User: A lysine ringed by binder side chains marks this site on a DJ-1/PfpI domain-containing protein.

The target is: MVKKVLFITSNVGVEHDELIQPLEFLKGKGIEAIHAAEKTEPVQTVKSDKEPGPSYPPQVSLEQVSVEDYDILVIPGGTVNADTLRLNEHAHRIIQYFTDQNKPIAAICHAPWTLINAERIKDKNLTSYKSIRLDLENAGAHWTDEAVKRCNKGGWLLITSRCPDDIPQFNEAILSELNSL

The starting 66-residue minibinder is: NREALQRQLRYLRMLLATRRNRLEYLERLQRKGGSEEVAEEIAEARRVIAEDEQDIAEVERQLRQQ

Structure prediction before any mutation:
């Protein structure tokens, strides 16, 4: 059975390594990894939230992606990316589909902001970029300072990490879940 | 080039707006009771906003020289 992973982003401000390193890691394992963005225009990445990075074309828009084809949803961070994406109605639909189907979500850095707006954060044990801890706790989550945190409370698995330094652990957690499916 | 600087300026303004909105949220938390942690996050948000303002001013200066 071929495993498929869906990455979702806005078109601007994605933390480069949080998108590209997990994508390349999964593809190197023979896993199909597809990048959907708010629009089909190139996605402008950044490094450390400010330094311009390369642009990458997404494969599909959030509106057009067939969400049912995917086994795991991955949401990279970046302050502007996550703050933009959290307001997108198609991102809400995708997140809610995954959680309603008990399919895993992996989110890194500021990406858990999207779970707040999709109303899928309450009671989750998670981590994130440190500066949004208060946002997550005020929305009803339980934050810890860990390189990777897994939580299956509510019937669906959430995998979270803090920042690019955690990407190796983030990648291994995603792969471990894909292998157990 | 000029177009790259204009794109960078637009991006930095989005970043600044995001961070100012978050500072406003943190300031509301502080008024409703606050904590040492909220105060620390406010101080950090203000520091980062000042850095963003400096970066924007530098890009604006470079654009004026084009």
């Amino acid at each position: 059975m071929v495993k498929k992973v869906l990455f979702i982003t806005s078109n601007v401000g994605v933390e480069h390594d949080e998108l590209i390193q997990p994508l390349e890691f999964l593809k190197g394992k023979g896993i199909e990894a597809i990048h959907a963005a708010e629009k089909t225009e190139p996605v402008q990445t950044v490094k450390s939230d400010k330094e311009p990075g390369p642009s990458y074309p997404p494969q599909v828009s959030l509106e057009q992606v067939s969400v049912e084809d995917y086994d795991i949803l991955v949401i990279p961070g970046g302050t502007v990316n996550a703050d933009t994406l959290r307001l997108n109605e198609h991102a809400h639909r995708i997140i809610q589909y995954f959680t309603d189907q008990n399919k895993p979500i992996a989110a890194i850095c500021h990406a858990p902001w999207t779970l707040i707006n999709a109303e899928r954060i309450k009671d989750k044990n998670l981590t994130s970029y440190k500066s949004i801890r208060l946002d997550l706790e005020n929305a009803g989550a339980h934050w810890t300072d860990e390189a990777v945190k897994r939580c299956n409370k509510g019937g669906w698995l959430l995998i979270t990490s803090r920042c690019p330094d955690d990407i190796p652990q983030f990648n291994e957690a995603i792969l471990s879940e894909l292998n157990s499916l | 080039n000029r177009e790259a600087l204009q794109r960078q300026l637009r991006y930095l303004r989005m970043l600044l707006a995001t961070r100012r909105n978050r500072l406003e949220y943190l300031e509301r938390l502080q008024r409703k009771g606050g904590s040492e942690e909220v105060a620390e996050e406010i101080a950090e948000a203000r520091r980062v906003i000042a850095e963003d303002e400096q970066d924007i001013a530098e890009v604006e200066r470079q654009l004026r020289q084009q």

How do they meet?

Advisor: The binder's first helix runs from that lysine, target Lys50, past Val80 and Trp113 to Asn138. Its second helix reaches target Lys50, Arr133 and Leu134. All structures and binding effects here are computed, and confirming them would take experiments.

User: First-helix arginine 19, salt-bridged to target Asp49, goes to histidine, and second-helix valine 38, grazing target Leu134, to tryptophan. Is predicted binding tighter or looser?

Advisor: Neither. His19 loses the bridge but escapes the like charge of target Lys50, while Trp38 meets target Leu134 and Asn138. These effects may cancel.

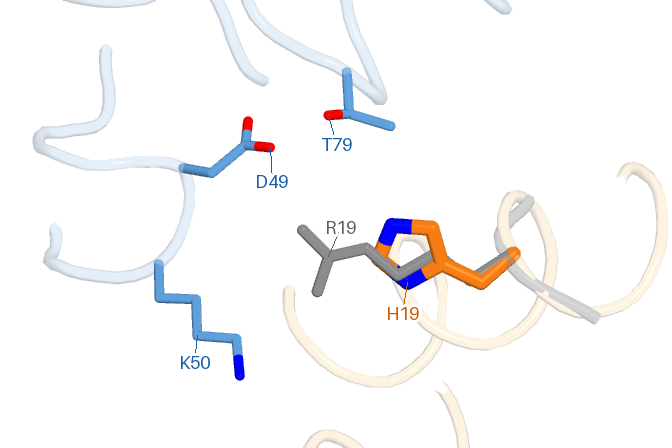
Arginine 19 (gray) to histidine (orange), with target Asp49, Lys50 and Thr79 (blue). The close-ups each come from a single predicted structure, whose polar contacts are dashed; only those that persist from model to model count as bonds in the text.

User: How does affinity change if arginine 19 to histidine instead accompanies glutamine 6 to glutamate, at a first-helix position without steady contact?

Advisor: It is predicted to stay about level. Glu6 finds no partner either, suggesting the Arg19 bridge is dispensable.

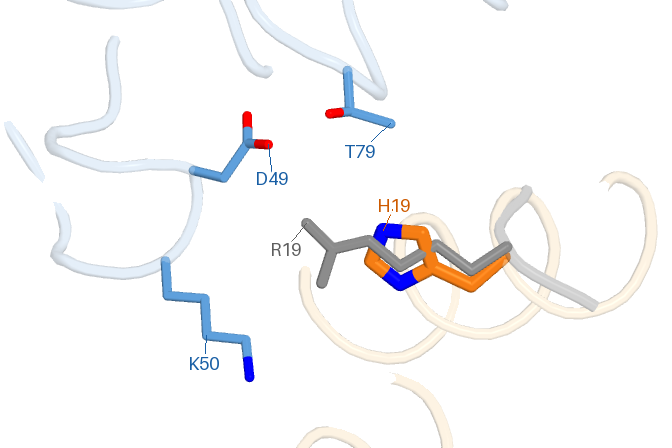
Arginine 19 to histidine, near target Asp49, Lys50 and Thr79.

User: First-helix Met14 rests on target Val12 and Val80. Is methionine 14 to leucine an upgrade?

Advisor: No, a predicted sideways move. Leucine only brushes both valines, and binder Thr18 loses its hydrogen bond to target Asp83, apparently at little cost.

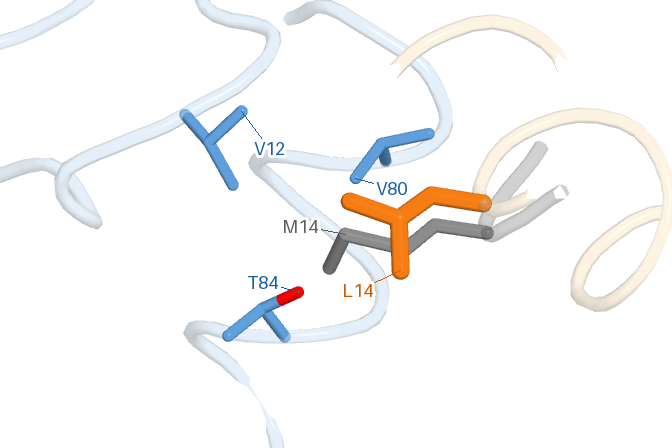
Methionine 14 to leucine, near target Val12 and Val80.

User: In the first helix, leucine 12, on target Lys50, goes to isoleucine, and threonine 18, against target Thr79, Asp83 and Trp113, to phenylalanine. Would binding be worse or better?

Advisor: Far worse, as modelled. Both keep their neighbours, but Phe18 cannot hydrogen-bond to Asp83. The ring may crowd this spot, though neither substitution is tested alone.

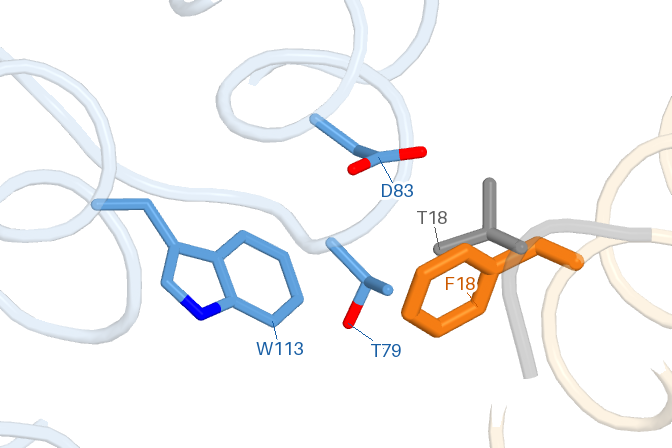
Threonine 18 to phenylalanine, near target Thr79, Asp83 and Trp113.

User: Second-helix Glu51 grazes target Lys50, and Asp55 salt-bridges it. Do glutamate 51 to glutamine and aspartate 55 to glutamine tighten or loosen binding?

Advisor: The prediction is looser. Gln51 remains marginal, and Gln55 offers a hydrogen bond in place of the bridge. The lysine probably prefers negative charge nearby.

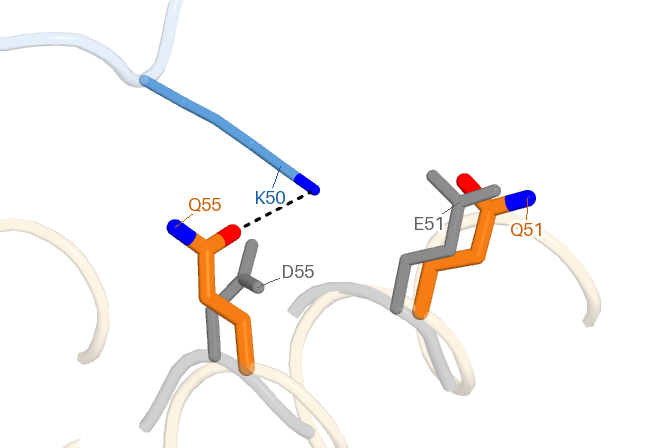
Glutamate 51 and aspartate 55 to glutamine, around target Lys50.

User: How does affinity respond to methionine 14 to asparagine, on the target's two valines, plus first-helix leucine 29 to phenylalanine, at the edge of target Asn138?

Advisor: Predicted affinity falls sharply. Phe29 settles against Asn138, while Asn14 keeps only target Val80. A polar amide may suit that greasy patch poorly, but Phe29 could share the blame.

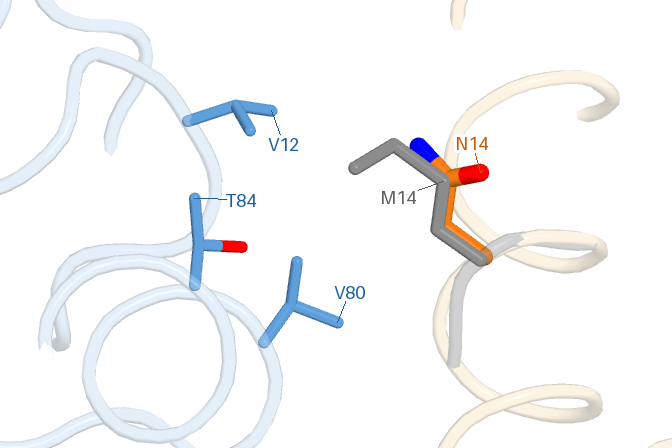
Methionine 14 to asparagine, near target Val12 and Val80.

User: Is leucine 12 to tryptophan, against target Lys50, an upgrade?

Advisor: No, it computes as roughly even. Trp12 keeps the contact and hydrogen-bonds to the lysine's backbone, so there seems to be room for bulk but little reward.

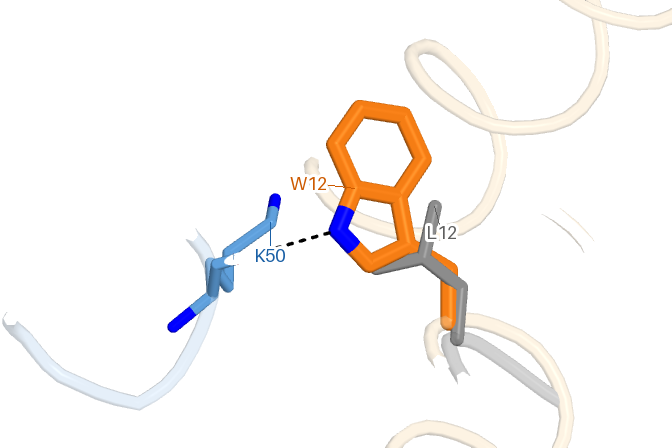
Leucine 12 to tryptophan, beside target Lys50.

User: First-helix leucine 15, nestled among target Lys50, Thr79 and Val80, goes to isoleucine, and second-helix aspartate 52, bridged to Lys50, to leucine. Worse or better?

Advisor: Far worse in the prediction, which cannot place the binder reliably. Branching near the backbone or the lost charge might be responsible, but there are no dependable contacts to judge by.

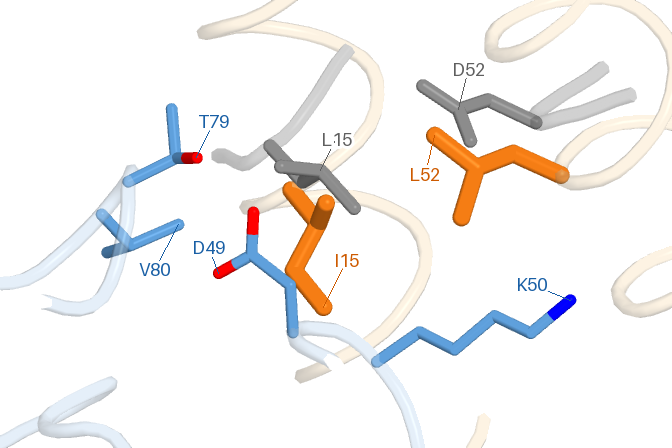
Leucine 15 to isoleucine and aspartate 52 to leucine, with target Asp49, Lys50, Thr79 and Val80.

User: First-helix Arg22 bonds to the backbone of target Ser131 and bridges to Asp135. Is a design with arginine 22 to leucine and leucine 15 to tyrosine tighter or looser?

Advisor: It is expected to be much looser. Leu22 loses both polar links, while Tyr15 adds target Asp49 to its neighbours. Lost bonding and crowding are both plausible causes.

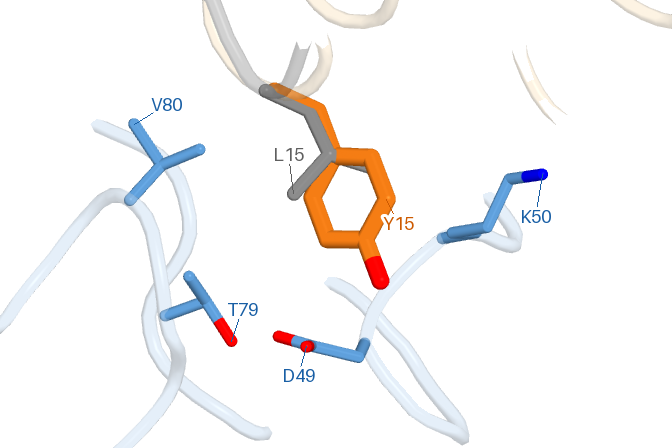
Leucine 15 to tyrosine, near target Asp49, Lys50, Thr79 and Val80.

User: In that same niche, what does leucine 15 to aspartate alone do to affinity?

Advisor: It greatly lowers computed affinity and leaves the binding arrangement uncertain. Burying a carboxylate near target Val80 and Asp49 is probably costly.

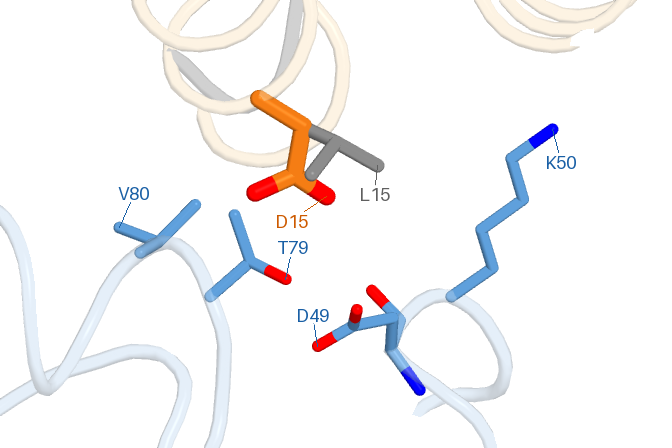
Leucine 15 to aspartate, overlaid on the incumbent's pose, with target Asp49, Lys50, Thr79 and Val80.

User: Second-helix Glu37 pairs with target Arg133 and touches Leu134. Is glutamate 37 to arginine an upgrade, together with aspartate 52 to glutamate at the Lys50 bridge?

Advisor: No, predicted binding hardly moves. Arg37 sits near the like-charged Arg133 but pairs with target Glu137. As Glu52 slips from Lys50, binder Glu51 takes over, so the new bridges may compensate.

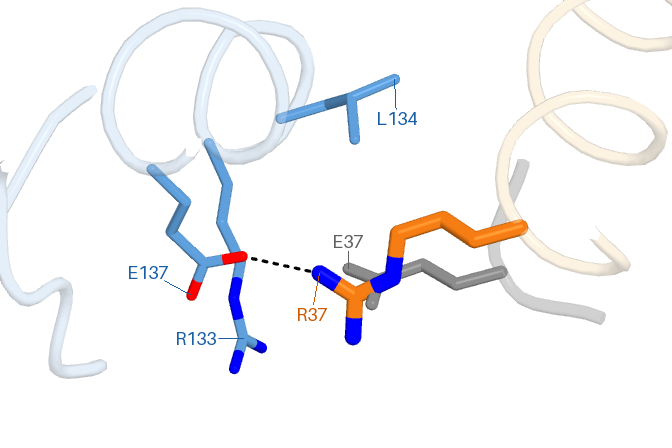
Glutamate 37 to arginine, near target Arg133, Leu134 and Glu137.

User: Would leucine 15 to methionine, by target Lys50, and glutamate 37 to aspartate, at the Arg133 bridge, make binding worse or better?

Advisor: Worse, by prediction. Met15 trades target Lys50 for Asp49, and both the shorter Asp37 and binder Arg19 lack their bridges. Either substitution could be responsible.

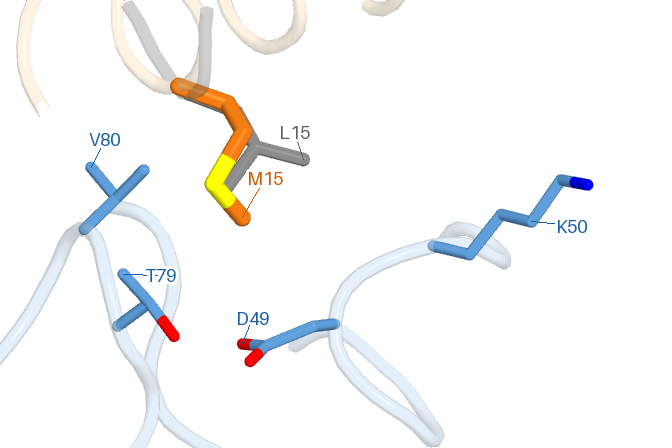
Leucine 15 to methionine, near target Asp49, Lys50, Thr79 and Val80.

User: First-helix Tyr11 touches target Val12, Gly13, Val46, Asp49 and Val80, hydrogen-bonding to the Asp49 backbone. Against the incumbent, still the starting design, is tyrosine 11 to isoleucine tighter or looser?

Advisor: Tighter in the model, making this the new incumbent. Ile11 lies against target Gln44, Val46, Lys50 and Pro52, and binder Leu15 gains contact with Asp49. A compact hydrophobic group may let the helix seat better.

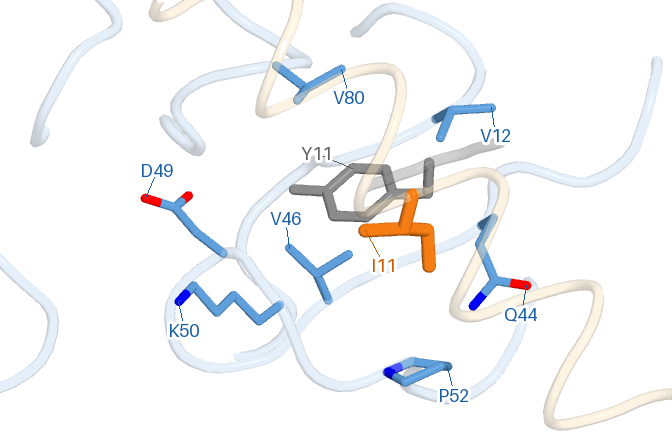
Tyrosine 11 to isoleucine, with target Val12, Gln44, Val46, Asp49, Lys50 and Pro52.

User: First-helix arginine 7, on target Gln44, goes to leucine, and second-helix glutamate 41, on target Leu134, to phenylalanine. How does affinity change?

Advisor: It is predicted to rise, and both carry forward. Leu7 touches target Gln44 and Pro52, while Phe41 spreads over target Ser131, Arr133 and Leu134. Broader nonpolar packing probably helps, though the credit cannot be divided.

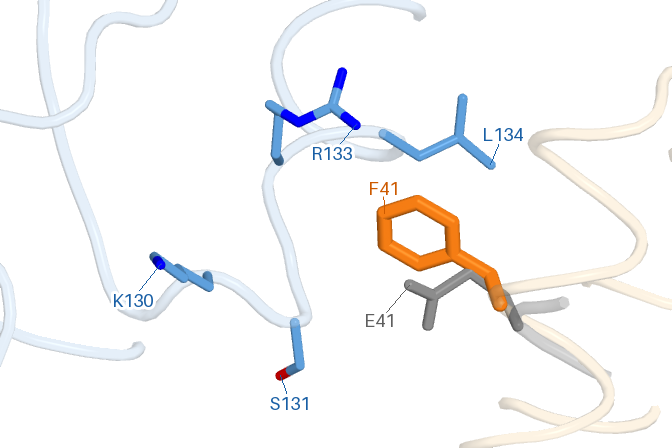
Glutamate 41 to phenylalanine, near target Ser131, Arr133 and Leu134.

User: First-helix glutamine 8, on target Pro52, goes to methionine, and binder glutamate 51, skimming target Lys50, to lysine. Is that an upgrade?

Advisor: No, it is modelled as about equal to the incumbent. Met8 keeps Pro52 and Lys51 stays peripheral, which may explain why reversing its charge is tolerated.

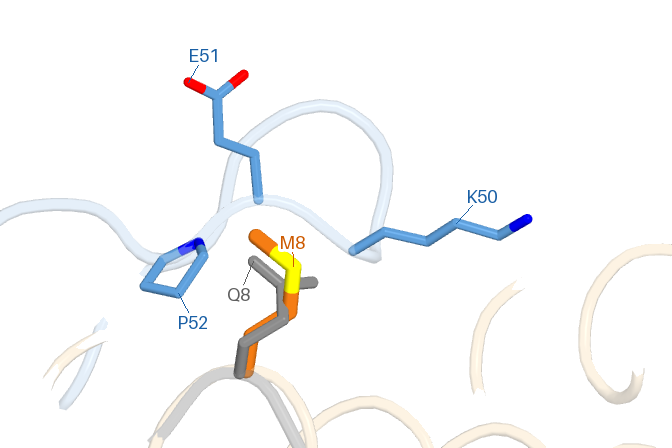
Glutamine 8 to methionine, near target Lys50, Glu51 and Pro52.

User: Would glutamine 8 to arginine, on that same proline, be worse or better?

Advisor: Neither, as computed. Arg8 keeps the proline and adds a salt bridge to target Glu51. The contacts do not explain why that brings no gain.

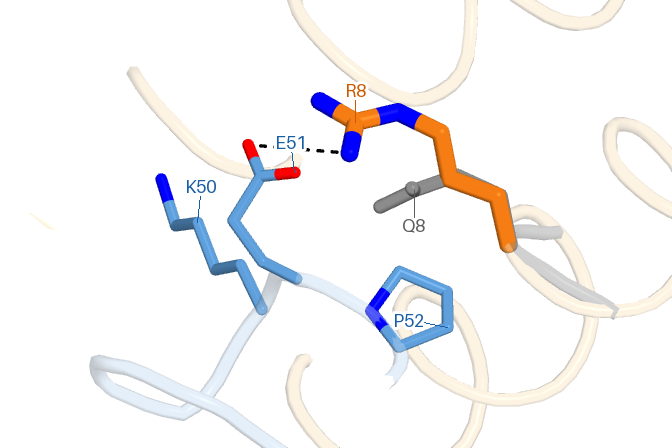
Glutamine 8 to arginine, near target Lys50, Glu51 and Pro52.

User: The incumbent's Thr18 touches target Asp83, while its Arg22 engages target Trp113, Ser131 and Asp135. Do threonine 18 to valine and arginine 22 to histidine tighten or loosen binding?

Advisor: They tighten predicted binding, and both are kept. Val18 fits against target Thr79, Val80, Asp83 and Trp113. His22 lies on Trp113 and hydrogen-bonds to Asp135. Valine may improve packing without extra bulk while histidine preserves a polar link, but their effects are not separated.

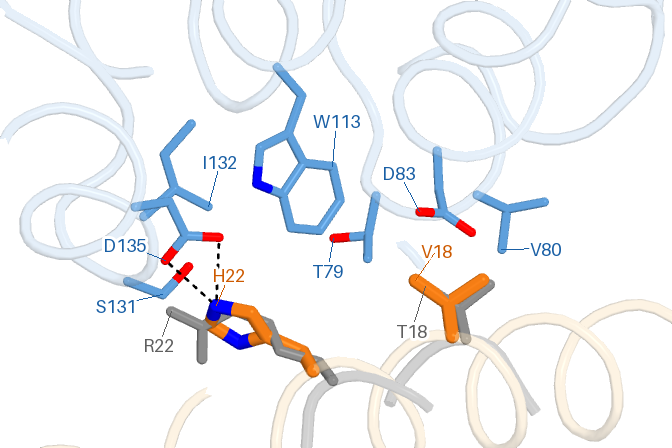
Threonine 18 to valine and arginine 22 to histidine, with target Thr79, Val80, Asp83, Trp113 and Asp135.

User: Which design is best overall?

Advisor: This one, carrying Leu7, Ile11, Val18, His22 and Phe41. It has a confidently modelled interface and is predicted to bind far better than the start.

Its sequence is: NREALQLQLRILRMLLAVRRNHLEYLERLQRKGGSEEVAEFIAEARRVIAEDEQDIAEVERQLRQQ

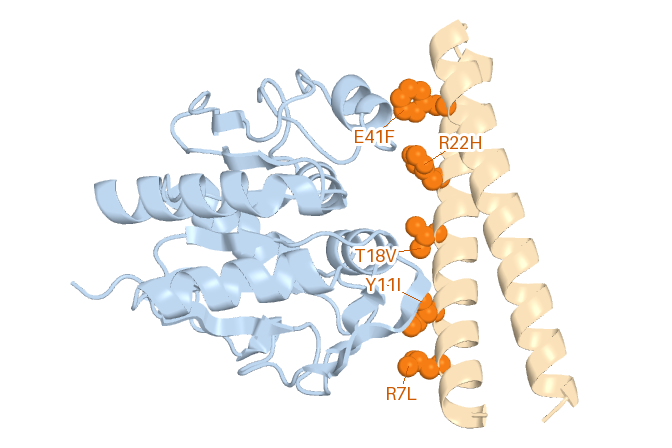
The final complex, with the target pale blue, the binder pale orange and substituted side chains as orange spheres.

User: What does this target want from a binder?

Advisor: The predictions favor a first helix with modestly sized hydrophobic side chains: Leu7 and Ile11 by target Pro52, and Met14, Leu15 and Val18 around target Val80. They also favor a hydrogen-bonding residue at 22 for target Asp135, an aromatic at 41 over target Leu134, and second-helix acids such as Asp52 and Asp55 around target Lys50. Binder positions 8, 12 and 19 appear more forgiving.

The clearest thing to avoid is aspartate at 15, and every design replacing that leucine fares worse. Paired substitutions also caution, less firmly, against a large ring at 18, a small polar residue at 14, leucine at 22, or stripping away the acids that face the lysine.